A tyrosine on a strand, with isoleucine, valine and leucine side chains nearby, marked the binding site on the target, 2,5-diamino-6-ribosylamino-4(3H)-pyrimidinone 5'-phosphate reductase from Hypocreales. The starting design was a helical minibinder of 69 residues.

Target sequence: MHLRYNVAQSLDGFIAPRDESTSWIVPDESIDFDALHESFDYYIMGRRTWDVMCTLEPNPCLKKTPGSVIVISRTLKQQDHPNITILKDGYIDVIQQLKKRHGKGIWLMGGGWLAAECLEAKLLDAVDVAVIPVLLRDGFKMVEGGLSGSCYKLELQSSERLYSSGILMAKYQVVYE

Starting binder: SSYGVFSAEARALKVEAYELADKHGDESTSEAFLLGLEFFDEAREANPEASEEEHFITMFRRLIRYFDQ

All structures, and all judgments of whether an edit raised, lowered or preserved binding, were computed rather than measured. Each candidate was made by editing the reference, the best binder so far, and was then compared with it.

## Candidate 1: positions 33 and 56

The edits under evaluation were phenylalanine 33 to methionine and phenylalanine 56 to alanine, and the result was a looser predicted binder than the reference. On the binder's second helix, Phe33 had rested against target Tyr42, Ile70, Val94 and Leu98. Methionine kept the last three and added Leu87, but lost Tyr42. On the third helix, Ala56 gave up the contact with target Thr65. Either loss could have mattered, as could a new approach between two positive charges, binder Arg44 and target Arg101.

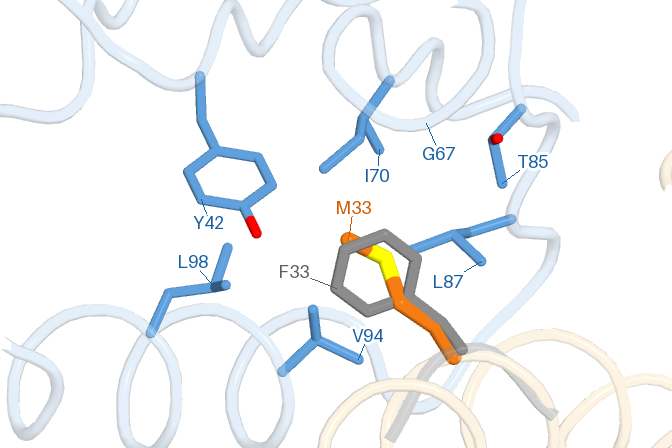
Phenylalanine 33 (gray) to methionine (orange), with target residues in blue, including Tyr42, Ile70, Val94 and Leu98. Throughout, dashed lines are the polar contacts of just the one model drawn; the discussion ignores those that don't recur across predictions.

## Candidate 2: position 27

Taken alone, glutamate 27 to aspartate gave a variant that, by prediction, may well have bound as tightly as the reference. Glu27, at the start of the binder's second helix, had held its negative charge close to target Asp89. The shorter acid still touched Asp89 without that close approach of charges, but any relief was apparently too small to matter.

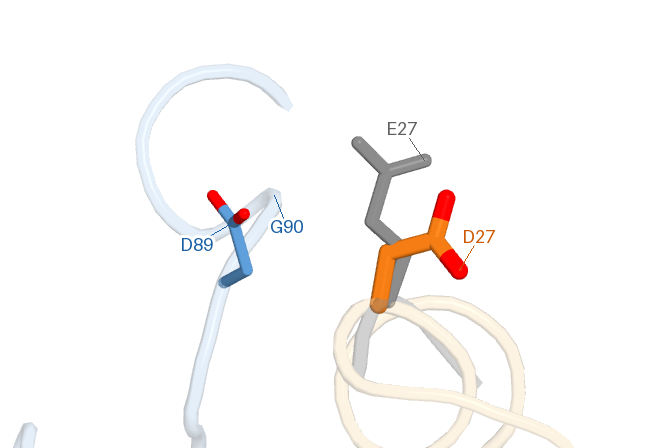
Glutamate 27 to aspartate, beside target Asp89 and Gly90.

## Candidate 3: positions 34 and 37

Against the target, the variant with leucine 34 to asparagine and leucine 37 to tyrosine was predicted to perform far worse than the reference. On the second helix, binder Leu34 had covered target Val94 and Gln97, and binder Leu37 had covered target Leu98 and Arg101. The variant could not be placed reliably on the target. A small polar amide and a bulky ring plausibly fitted this largely nonpolar surface poorly, though their effects could not be separated.

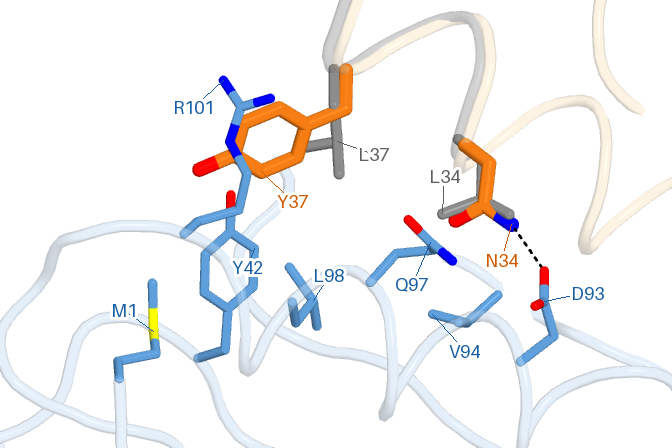
Leucine 34 to asparagine and leucine 37 to tyrosine, with target Val94, Gln97, Leu98 and Arg101.

## Candidate 4: position 14

When the binder underwent the edit lysine 14 to histidine, its complex with the target was expected to form more readily. Lys14, on the first helix, had hydrogen-bonded to the backbone of target Pro82 and Ile84. Histidine kept the Pro82 bond, lay against target Pro66 and Thr85, and hydrogen-bonded to Thr85. A compact ring able both to pack and to bond probably suited this partly polar patch. This candidate became the reference.

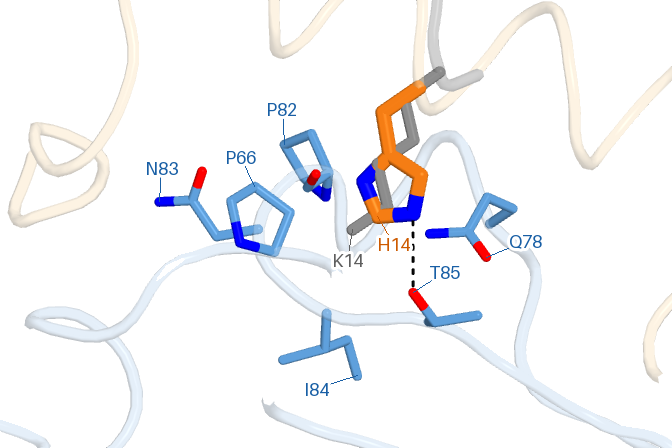
Lysine 14 to histidine, among target Pro66, Pro82, Ile84 and Thr85.

## Candidate 5: position 5

With valine 5 to isoleucine, modelled engagement with the target likely remained steady. Val5, in the binder's opening loop, had leaned on target Lys64 and Thr65, whereas isoleucine only grazed target Leu62. The old contacts seemed to contribute little.

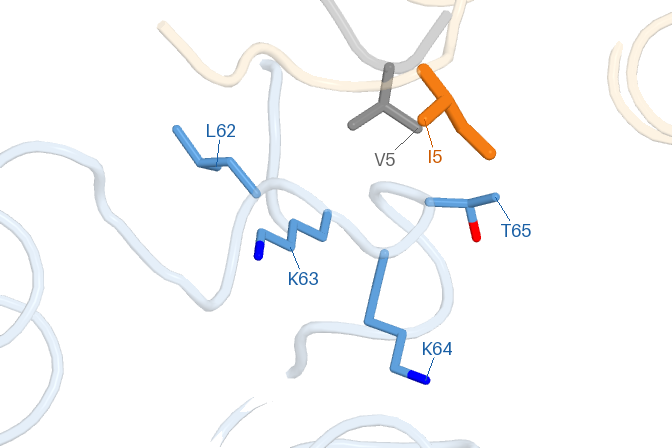
Valine 5 to isoleucine, near target Leu62, Lys64 and Thr65.

## Candidate 6: position 65

Arginine 65 to glutamate: no change in predicted binding. Neither side chain at this third-helix position made lasting contact with the target, which probably explained why even a charge reversal was tolerated.

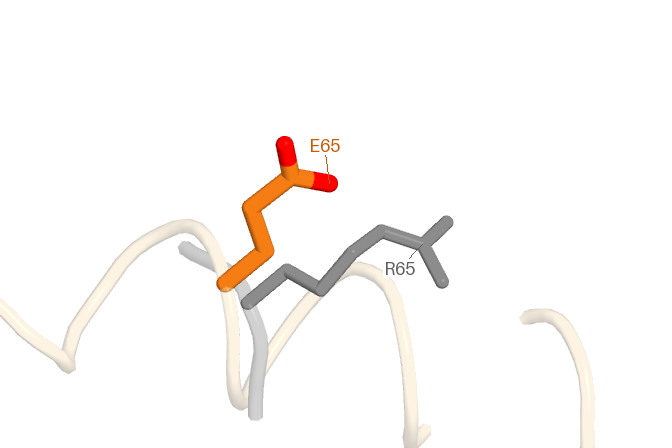
Arginine 65 to glutamate, with no target residue close enough to draw.

## Candidate 7: position 2

It was serine 2 to asparagine that was evaluated, and the result was predicted to be as tight a binder as the reference. Both small polar residues sat in the opening loop without a consistent partner on the target.

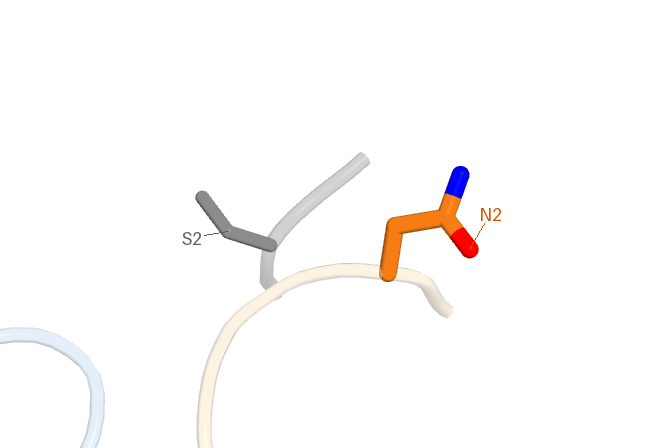
Serine 2 to asparagine, with the old binder overlaid on the new pose and no target residue near enough to show.

## Candidate 8: position 56

On its own, phenylalanine 56 to tyrosine may well have left binding as tight as the reference's, according to the computation. The hydroxyl-bearing ring only brushed target Thr65, where phenylalanine had packed, while binder Tyr3 picked up target Lys63. Close packing on Thr65 was perhaps dispensable, or its loss was offset.

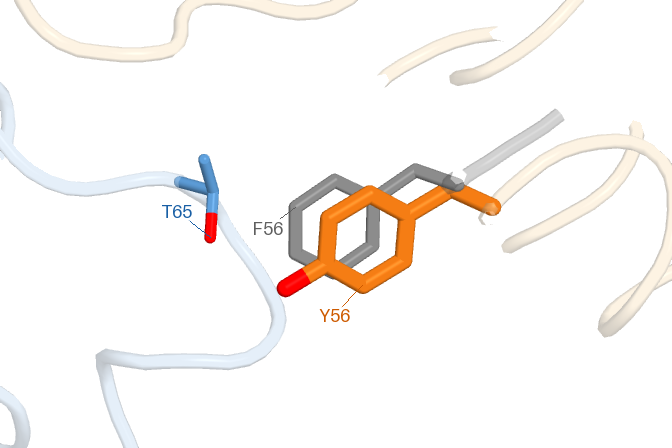
Phenylalanine 56 to tyrosine, beside target Thr65.

## Candidate 9: positions 15 and 56

The variant combining valine 15 to serine with phenylalanine 56 to leucine performed on par with the reference in the predictions. On the first helix, binder Val15 had touched target Gln78, Gln79 and Pro82, and the smaller serine kept only Pro82. Binder Leu56 skimmed target Thr65 and Pro66. Elsewhere, binder His14 and Glu19 lost hydrogen bonds to the target backbone, while binder Tyr3 and Arg11 gained contacts around target Lys64, so gains and losses may have balanced.

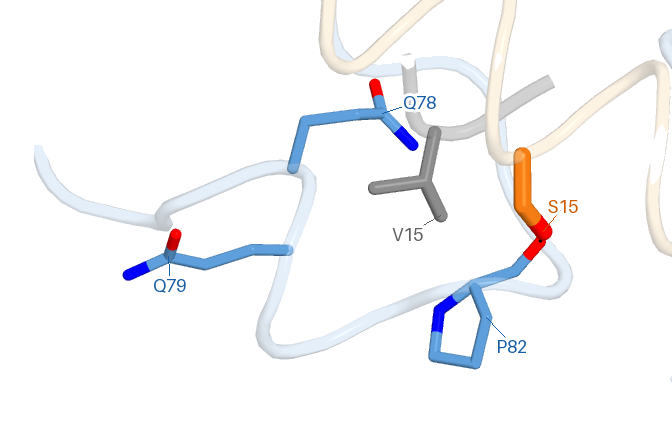
Valine 15 to serine, facing target Gln78, Gln79 and Pro82.

## Candidate 10: positions 15 and 34

After the edits valine 15 to leucine and leucine 34 to glutamate, the complex was predicted to form less readily. Binder Leu15 kept target Gln78 and Gln79 but lost Pro82. Binder Glu34 still lay against target Val94 and Gln97, but brought its charge close to target Asp93. Repulsion between the acids was a plausible cause, although neither edit was tested alone and the first helix also lost hydrogen bonds.

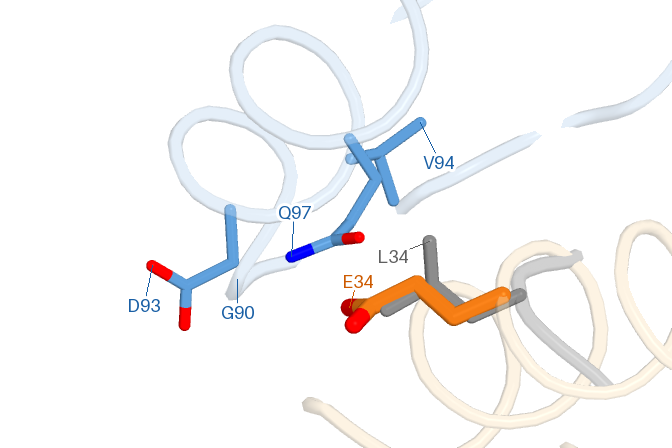
Leucine 34 to glutamate, near target Asp93, Val94 and Gln97.

## Candidate 11: position 26

The aspartate 26 to valine variant's computed engagement with the target likely held steady. In the loop between the binder's first two helices, Asp26 had formed a salt bridge with target Arg74 and touched target Lys88. Valine lost both, but packed against target Asp89 and kept the backbone-to-backbone hydrogen bond to it. That bond needed no acidic side chain, which may have explained the tolerance.

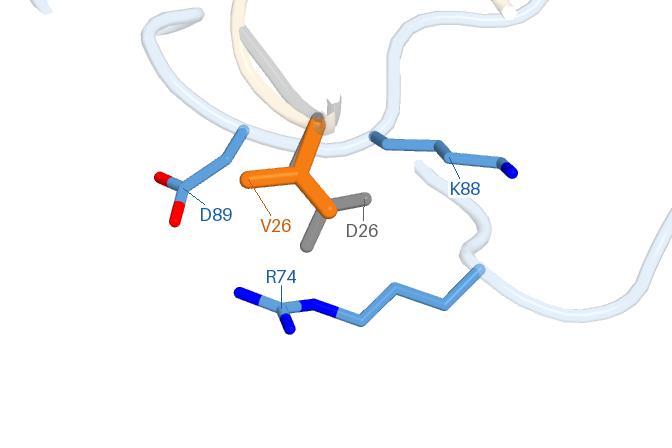
Aspartate 26 to valine, with target Arg74, Lys88 and Asp89.

## Candidate 12: positions 5 and 30

Valine 5 to glutamine with serine 30 to tryptophan: a far worse predicted binder. Binder Gln5 met target Asn83 instead of Lys64 and Thr65. On the second helix, Ser30 had sat against target Gly90 and hydrogen-bonded to the backbone of target Asp89 and Tyr91. Tryptophan touched target Asp89, Gly90 and Asp93 but made neither bond, and binder Asp26 lost its backbone bond to Asp89. The large ring may have wedged the chains apart, though the paired edits left that unproven.

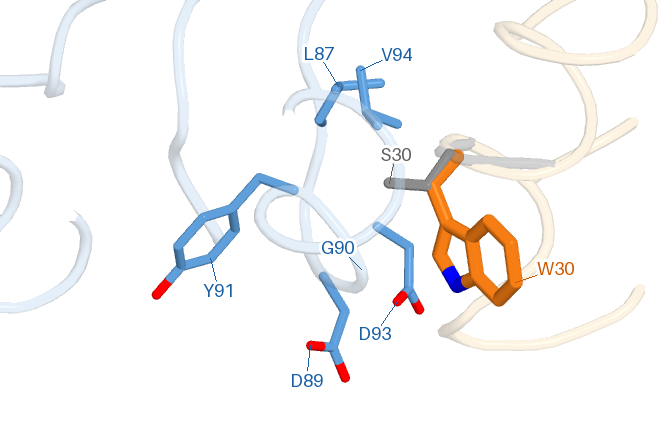
Serine 30 to tryptophan, against target Asp89, Gly90, Tyr91 and Asp93.

## Candidate 13: position 33

The edit evaluated was phenylalanine 33 to arginine, and it gave a far looser predicted binder than the reference. The ring had nestled among target Tyr42, Ile70, Val94 and Leu98, and with arginine no dependable arrangement of the complex emerged. Burying a charge in this hydrophobic pocket was probably too costly.

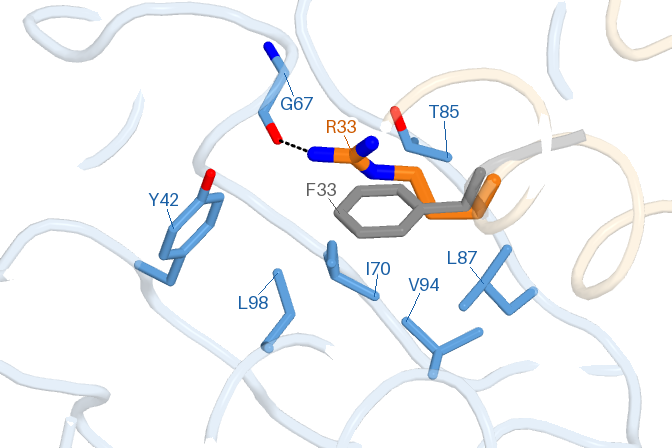
Phenylalanine 33 to arginine, with target Tyr42, Ile70, Val94 and Leu98.

## Candidate 14: positions 3 and 4

Taken together, tyrosine 3 to asparagine and glycine 4 to lysine may well have preserved the reference's predicted affinity. Binder Asn3 lost the tyrosine's contact with target Leu62. Binder Lys4 stretched along target Lys63, Lys64 and Thr65, whereas glycine had only grazed target Asn83. The opening loop again exchanged contacts with little apparent consequence.

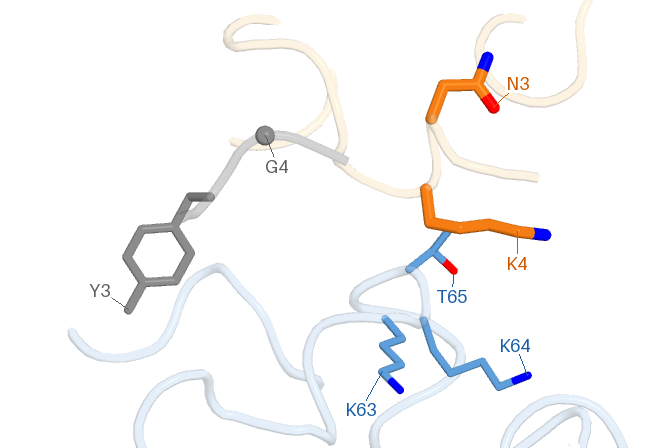
Tyrosine 3 to asparagine and glycine 4 to lysine, near target Lys63, Lys64 and Thr65, with the old binder overlaid on the new pose.

## Candidate 15: position 37

Against the target, the leucine 37 to aspartate variant was computed to perform far worse than the reference. Aspartate still touched target Arg101 and formed a salt bridge with it, but lost target Leu98. The ion pair apparently could not replace nonpolar packing, perhaps because an acid pays heavily for shedding water.

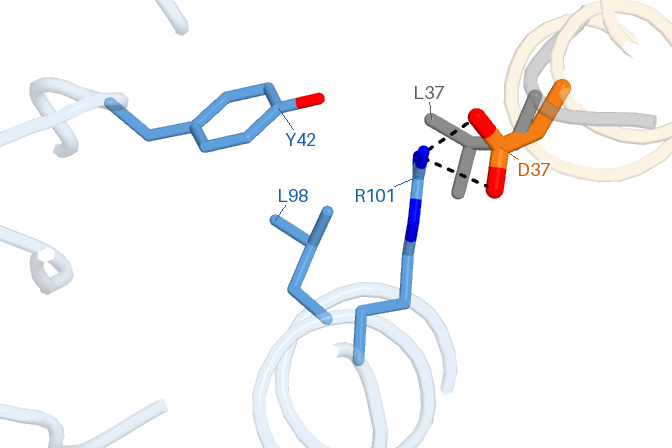
Leucine 37 to aspartate, near target Tyr42, Leu98 and Arg101.

## Candidate 16: position 27

With the edit glutamate 27 to tyrosine, the complex was expected to form as readily as before. Tyrosine removed the like charge near target Asp89, rested on target Gly90 and hydrogen-bonded to target Asp93. These contacts looked favorable and did not explain the absence of a gain.

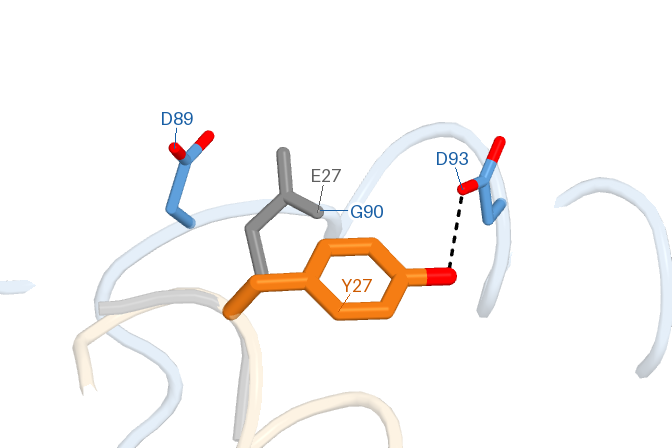
Glutamate 27 to tyrosine, beside target Asp89, Gly90 and Asp93.

## Candidate 17: positions 6 and 29

With phenylalanine 6 to valine and threonine 29 to proline, predicted engagement with the target likely intensified. In the opening loop, binder Val6 kept target Pro66 but lost Thr65. Binder Pro29 stayed against target Leu87 but lacked the threonine's hydrogen bond to the backbone of target Lys88. These losses did not explain the improvement. Proline can suit the first turn of a helix and may have stiffened the second helix's start, but neither edit could be credited alone. Both were kept.

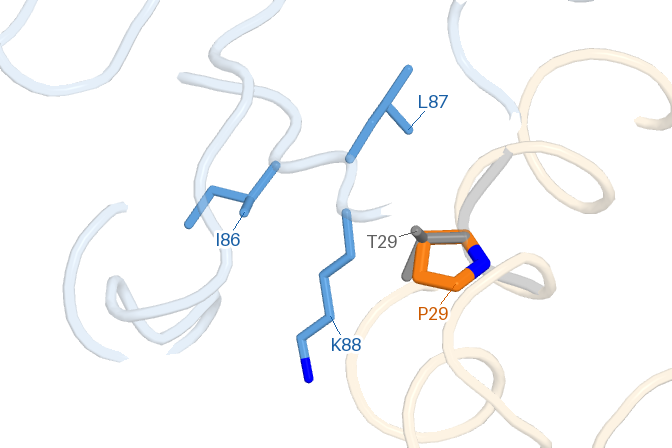
Threonine 29 to proline, beside target Ile86, Leu87 and Lys88.

## The resulting binder

Candidate 17 was the best overall. It carried lysine 14 to histidine, phenylalanine 6 to valine and threonine 29 to proline, and was predicted to bind far better than the starting design.

Final binder: SSYGVVSAEARALHVEAYELADKHGDESPSEAFLLGLEFFDEAREANPEASEEEHFITMFRRLIRYFDQ

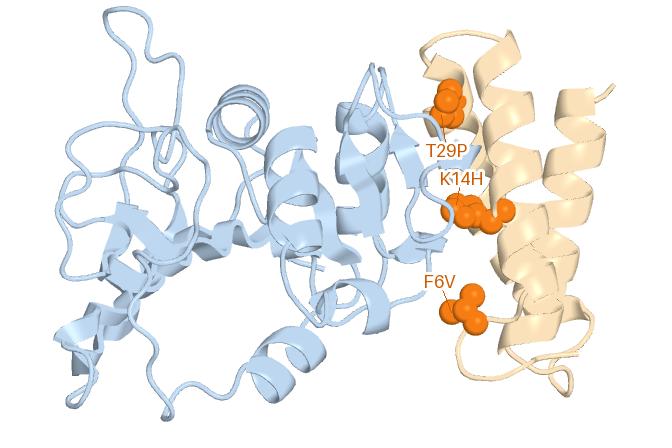
The whole final complex, with the target pale blue, the binder pale orange and side chains that differ from the start as orange spheres.

## What the target wanted

The predictions favored a nonpolar face on the binder's second helix: phenylalanine at 33 among target Tyr42, Ile70, Val94 and Leu98, and leucine at 37 against target Leu98. Paired edits suggested, less firmly, keeping leucine at 34 and a small hydrogen-bonding residue at 30. Histidine was preferred to lysine at 14, where it both packed and bonded, and Val6 and Pro29 were favored as a pair. Binder positions 2, 5, 26, 27, 56 and 65 accepted the single edits tried without benefit.

Above all, the predictions argued against charges in the hydrophobic patch, whether arginine at 33 or aspartate at 37, even when a salt bridge formed. More tentatively, they argued against bulk at 30 and an acid at 34 beside target Asp93.